The binder covers a surface of the PepSY domain-containing protein from Halotalea alkalilenta that spans a helix bearing both charged and hydrophobic side chains, a neighbouring strand and part of a second helix.

Target sequence: MALTWSIAPARAELDQNDALDLTEQGKILPLEEIIAQARHFHEGKLIEAMLEYHAPHYVYRLEILDEHGQVWDVLFDAASGERITTE

Starting binder, a nanobody: QVQLQESGGGLVQAGGSLRLSCAVSGSTLRILLLDWYRQAPGKQRELVASLLDSGRALYADSVKGRFTITRDNAKNTVYLQMNSLKPEDTAVYYCHAIYISESTFFDFDEYWGQGTQVTVSS

Here is the predicted structure of the unmutated complex.
Amino acid sequence: MALTWSIAPARAELDQNDALDLTEQGKILPLEEIIAQARHFHEGKLIEAMLEYHAPHYVYRLEILDEHGQVWDVLFDAASGERITTE
Amino acid sequence: QVQLQESGGGLVQAGGSLRLSCAVSGSTLRILLLDWYRQAPGKQRELVASLLDSGRALYADSVKGRFTITRDNAKNTVYLQMNSLKPEDTAVYYCHAIYISESTFFDFDEYWGQGTQVTVSS
């Protein structure tokens, strides 16, 4: 199925080219800044990262494997680098 | 295959300086982060310094103002300048890299060097 990101749904995954373009435009922080921030919140191994659009915000989702074998999703506002905590 | 080779460790008197080097070879993949970690006997490995692709450097509180991480892109080498060394800095120091394939956004690999011993005598 082909989706258009110009009229984005409420939540969508973005690829690496989108992330580079948005970084160049200054709309999001580079992924390495987000990874550096994530080390303060969770000890563990980074296993996956995604850039998502949760209208109207860009969100980095990081999957981190902790020392007990549990996987955590940790979300960051891609523009500010602040951790997003769900209630 | 990415390879990391540390050098520059050794024995030094307290208050002295050492410069560690980490040569990175074996791939054209994008390196997201270059780090130095250290592990003292009986302790967990700890992050000492990070160098982001942007050139921004981050440091553990215990080494701020004394250690400096830099990179020579032409030589594909990262350095850790360690000044005002203390006996507490005695550890094996490891170079570490996180990279991502240009063809996939979601594949991360971590690479570690073999480690170089730094011993600071009082």

Residues are numbered sequentially along each chain, not by an antibody scheme. Nothing here is measured; all structures and outcomes are predicted.

Initially, the binder's CDR1, CDR2 and framework meet target helix residues E32, E33, I35 and R39, while three CDR3 phenylalanines reach the target strand between L46 and M50. Each mutant is made from and compared with the reference, the best design so far.

## Mutant 1: L33H

The L33H mutant is predicted to bind far less strongly than the reference. Binder L33, in CDR1, rests against target E32 and I35, whereas the mutant has no reliable placement. A polar histidine probably suits the hydrophobic I35 poorly.

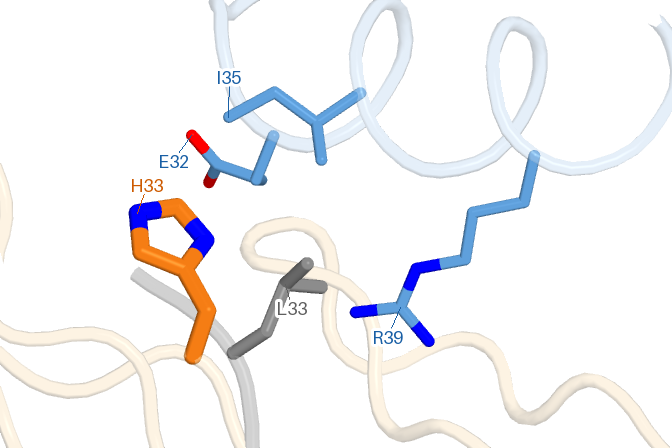
L33H, laid onto the reference pose near target E32, I35 and R39, with the old side chain gray, the new one orange and target residues blue. Each close-up shows one of several predicted models, with close polar atoms joined by dashes; some don't hold up in repeat predictions, and the text doesn't count them.

## Mutant 2: R30F

For R30F, the predicted affinity declines. Binder R30, in CDR1, makes no persistent target contact, and the mutant's pose is uncertain, so contacts do not explain the loss.

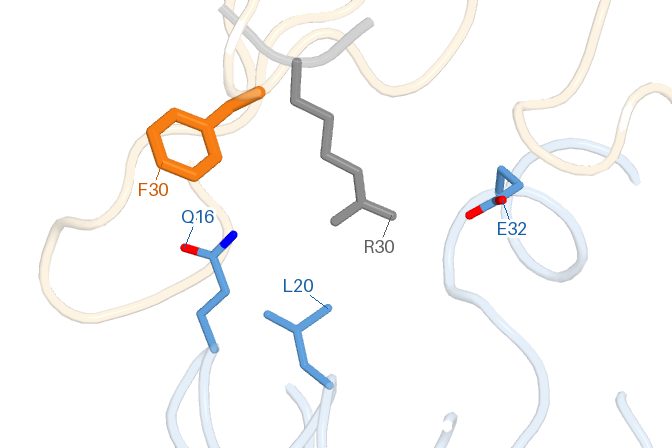
R30F with target Q16, L20 and E32.

## Mutant 3: R30L

Once R30L is introduced, binding is expected to decrease. Again no dependable pose emerges. Both replacements of binder R30 remove a positive charge, which may be useful near this acidic target even without direct contact.

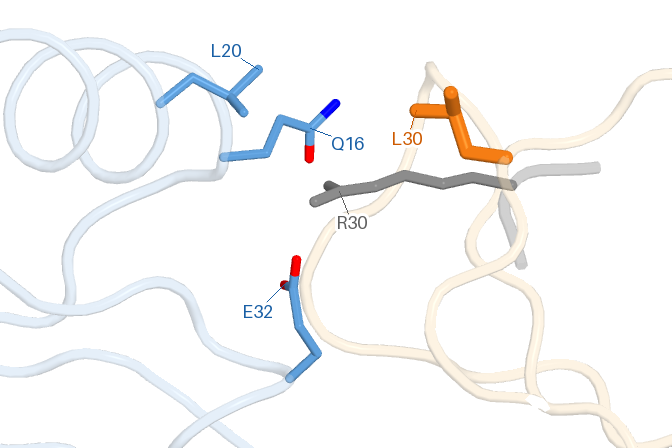
R30L with target Q16, L20 and E32.

## Mutant 4: S50E

It would seem that S50E leaves predicted affinity lower. Binder S50, in CDR2, hydrogen-bonds to target R39; the mutant cannot be placed with confidence. Glutamate complements the arginine's charge, but may be too long for a site where binder D35 already supplies a salt bridge.

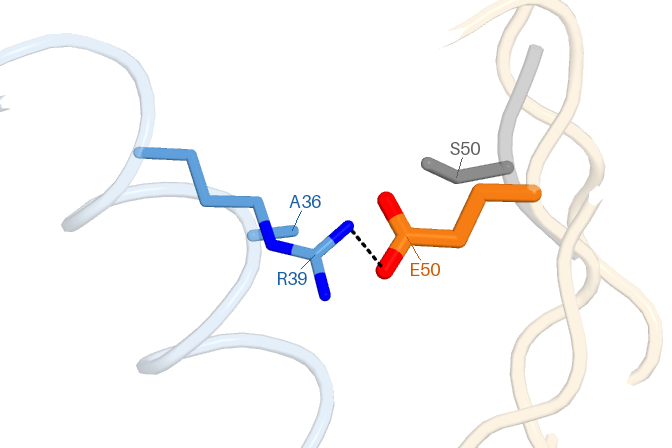
S50E with target A36 and R39.

## Mutant 5: F108L

The predicted consequence of F108L is improved binding. Binder F108, in CDR3, contacts target L31, I35, L46, E48 and A49, and leucine keeps only L46. Elsewhere, binder L32 gains target L31, while target Q16 exchanges packing with binder F105 for packing with I100 and a backbone hydrogen bond from S101. The smaller side chain may let the loops settle differently. This mutant becomes the reference.

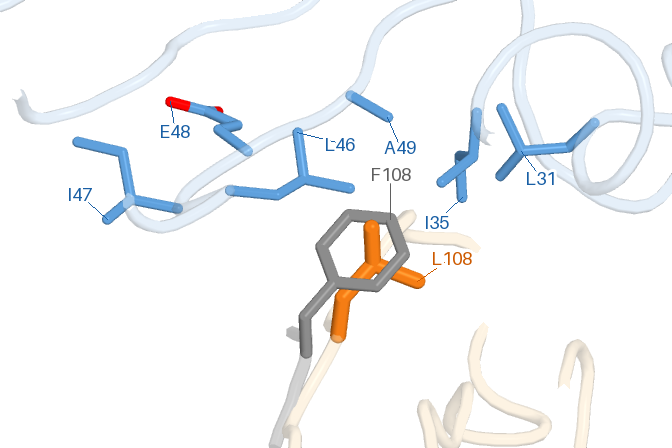
F108L with target L31, I35 and L46 to A49.

## Mutant 6: E102A

With E102A, the modelled binder appears to bind just as tightly. Either side chain at this CDR3 position only grazes target Q16. Binder F106 and L108 gain backbone hydrogen bonds with target A49 and I47, perhaps offset as binder D107 nears the like-charged target E48 and binder L32 and T104 lose packing. The mutation is not kept.

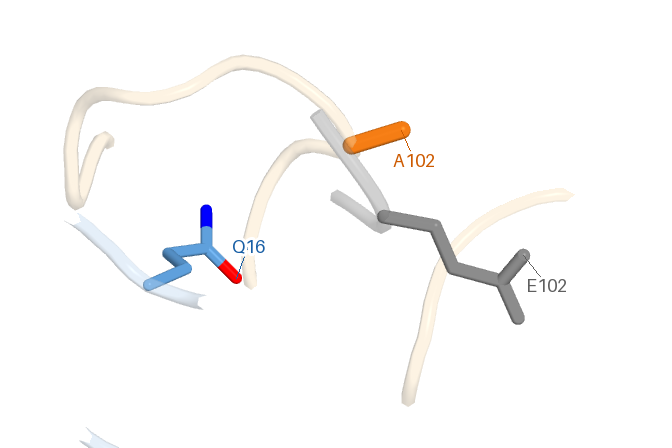
E102A with target Q16.

## Mutant 7: R30L

On the F108L background, the R30L mutant is predicted to bind less strongly than the reference. Binder R30 now brushes target Q16 and L20, while leucine has no lasting contact. Binder F105 gains target M50, but binder L32, D53 and S54 lose contacts with target E32, suggesting that the arginine indirectly supports the hold on the helix.

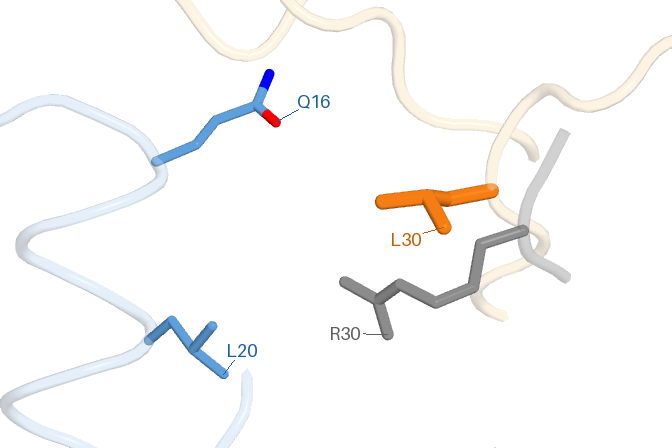
R30L with target Q16 and L20.

## Mutant 8: L32F

For L32F, the computed affinity declines sharply. Binder L32, in CDR1, lies against target L31 and E32, and the mutant finds no well-defined pose. The aromatic ring is plausibly too bulky for this spot on the helix.

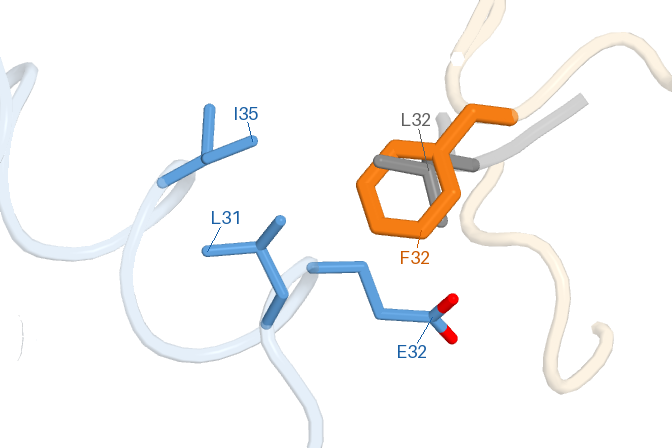
L32F with target L31, E32 and I35.

## Mutant 9: R56H

Once R56H is introduced, binding is expected to stay level. The salt bridge from binder R56, in CDR2, to target E33 becomes a hydrogen bond, and binder D53 loses packing against target E32. A polar partner for E33 seems sufficient here. The reference is unchanged.

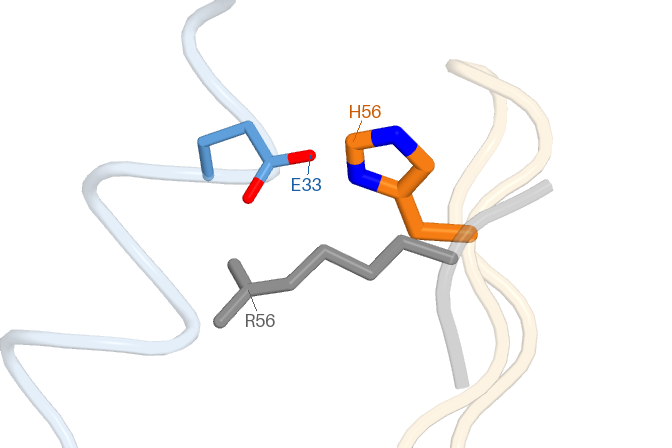
R56H with target E33.

## Mutant 10: F105P

It would seem that F105P leaves predicted affinity higher. Binder F105, in CDR3, makes a backbone hydrogen bond to target Q16; proline instead sits against target E48 and M50. Binder S103 and T104 also lose hydrogen bonds to Q16, but T104 gains target M50 and binder F106 pairs its backbone with target A49. Proline's restricted backbone may hold the loop along the strand. The mutation is carried forward, making F108L+F105P the reference.

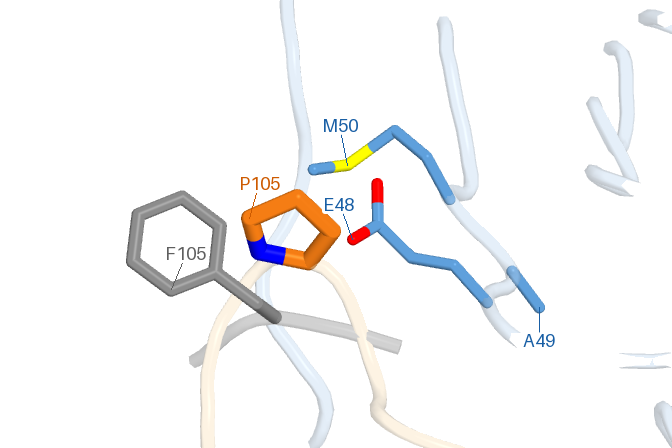
F105P, with the old binder laid onto the new pose near target E48, A49 and M50.

## Mutant 11: L108V

The computed consequence of L108V is worse binding. Both binder residues contact target L46, I47 and E48 and pair with the I47 backbone, so the contacts leave the decline unexplained. Leucine may offer a better fit than either the larger phenylalanine or the shorter valine.

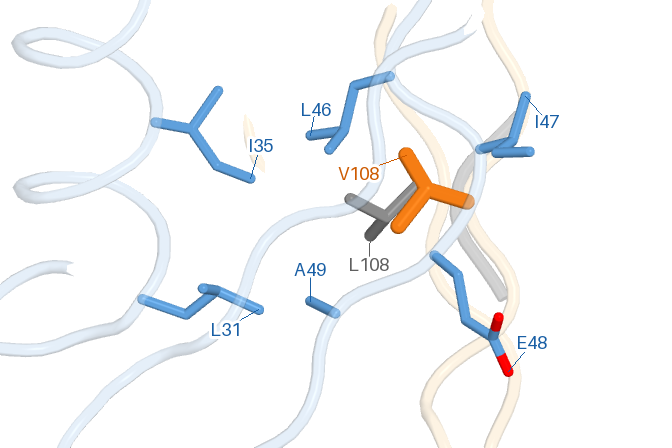
L108V with target L31, I35 and L46 to A49.

## Mutant 12: T104D

With T104D, the modelled binder appears to bind far less tightly. Binder T104, in CDR3, nestles against target D15 and M50; aspartate holds no stable contact, and the binder adopts a different pose. Repulsion from D15 and loss of threonine's methyl group are plausible causes.

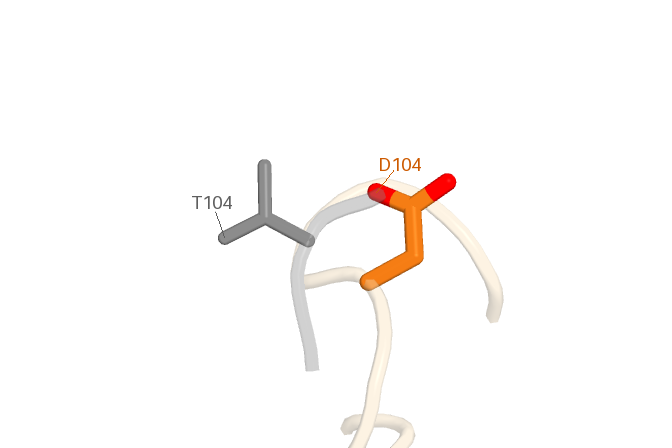
T104D, with the old binder laid onto the new pose and no target residue near enough to draw.

## Mutant 13: L52H

The L52H mutant is predicted to bind much less strongly than the reference. Binder L52, in CDR2, lies across target E32 and E33, while the mutant's placement is unresolved. Leucine probably covers the nonpolar stems of these glutamates in a way that histidine cannot.

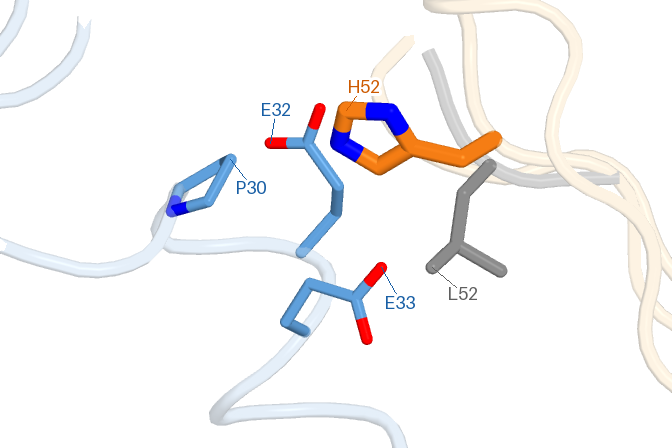
L52H, laid onto the reference pose near target P30, E32 and E33.

## Mutant 14: S54N

For S54N, the predicted affinity improves. At this CDR2 position, asparagine keeps serine's backbone hydrogen bond to target E32, adds packing against it and hydrogen-bonds to target E33. Binder S103 also gains contact with target Q16. The longer amide side chain likely reaches the acidic pair better. The mutation joins the reference.

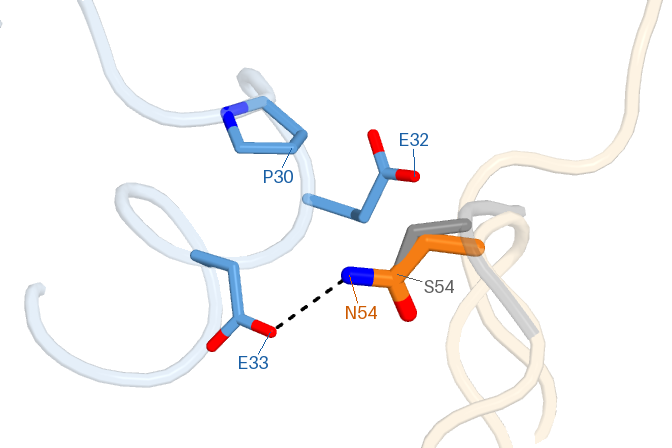
S54N with target P30, E32 and E33.

## Mutant 15: D53A

Once D53A is introduced, binding is expected to decrease greatly. Binder D53, in CDR2, touches target E32 despite their like charges. Alanine removes that repulsion, yet yields no trustworthy pose, so the aspartate's packing or its role in shaping the loop may matter more.

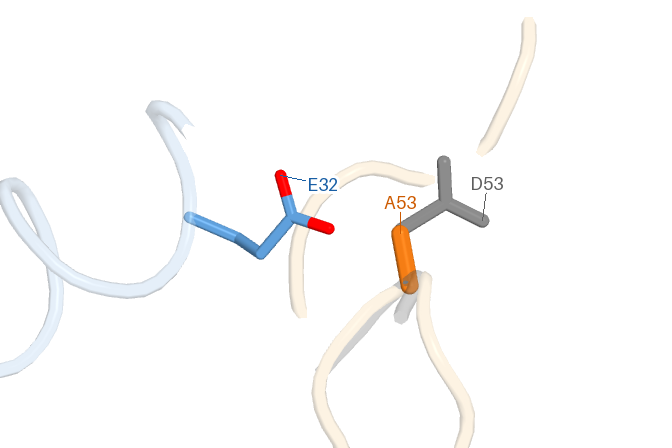
D53A, laid onto the reference pose near target E32.

## Mutant 16: E102A

On the current reference, E102A would seem to leave predicted affinity where it was. Both binder side chains again only skim target Q16, consistent with a peripheral position. The mutation is not kept.

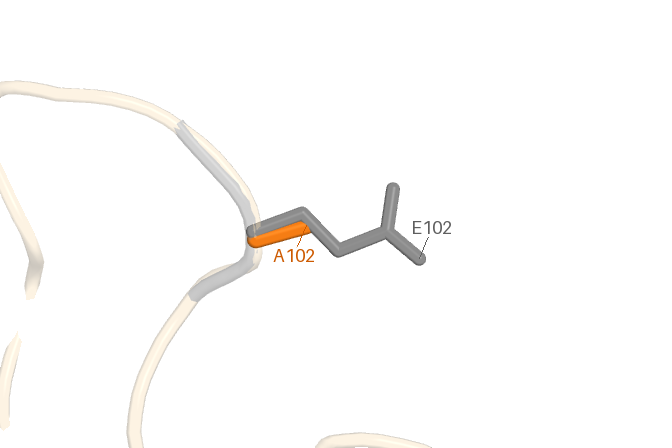
E102A, with no target residue near enough to draw.

## Mutant 17: D107R

The predicted consequence of D107R is that binding holds. Binder D107, in CDR3, lies near the like-charged target E48, whereas arginine makes only glancing contact with target I47 and E48. Binder R30 gains a salt bridge to target E32, but these seemingly favorable changes bring no net benefit, for reasons the contacts do not reveal. The reference stands.

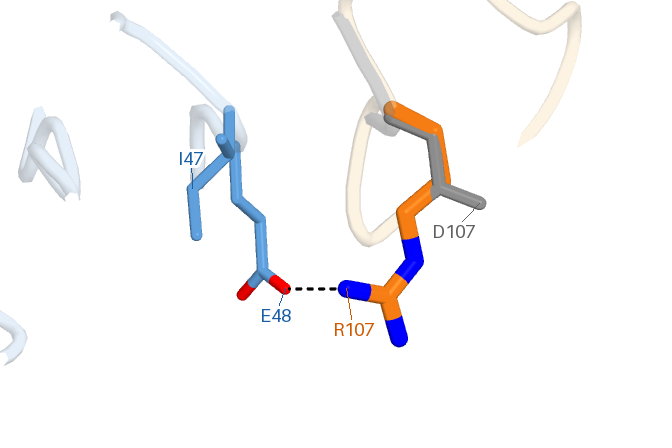
D107R with target I47 and E48.

## Final design and target preferences

The best design is F108L+F105P+S54N. It is predicted to bind far better than the starting nanobody, with moderate confidence in its modelled interface.

Final sequence: QVQLQESGGGLVQAGGSLRLSCAVSGSTLRILLLDWYRQAPGKQRELVASLLDNGRALYADSVKGRFTITRDNAKNTVYLQMNSLKPEDTAVYYCHAIYISESTPFDLDEYWGQGTQVTVSS

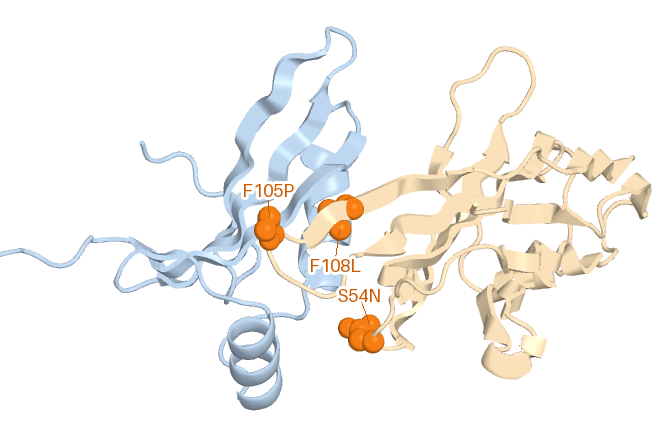
The final complex, with the target pale blue, the binder pale orange and the side chains of F108L+F105P+S54N as orange spheres.

On the target helix, the predictions favor leucines at binder positions 32, 33 and 52, which together cover target E32, E33, I35 and A36. Polar residues surround them: binder D35 and the small S50 engage target R39, binder D53 rests against target E32, and hydrogen-bond donors face target E33, with asparagine at position 54 and arginine or histidine at 56.

On the target strand, they favor a CDR3 whose F106 and L108 backbones pair with target A49 and I47. Proline suits binder position 105, the medium-sized leucine suits 108, and threonine at 104 links target D15, Q16 and M50.

The predictions disfavor histidine at binder positions 33 and 52, phenylalanine at 32, valine at 108, acidic residues at 50 and 104, alanine at 53 and hydrophobic replacements for R30. Removing the binder's negative charge at 102 or reversing it at 107 is tolerated, but brings no expected gain.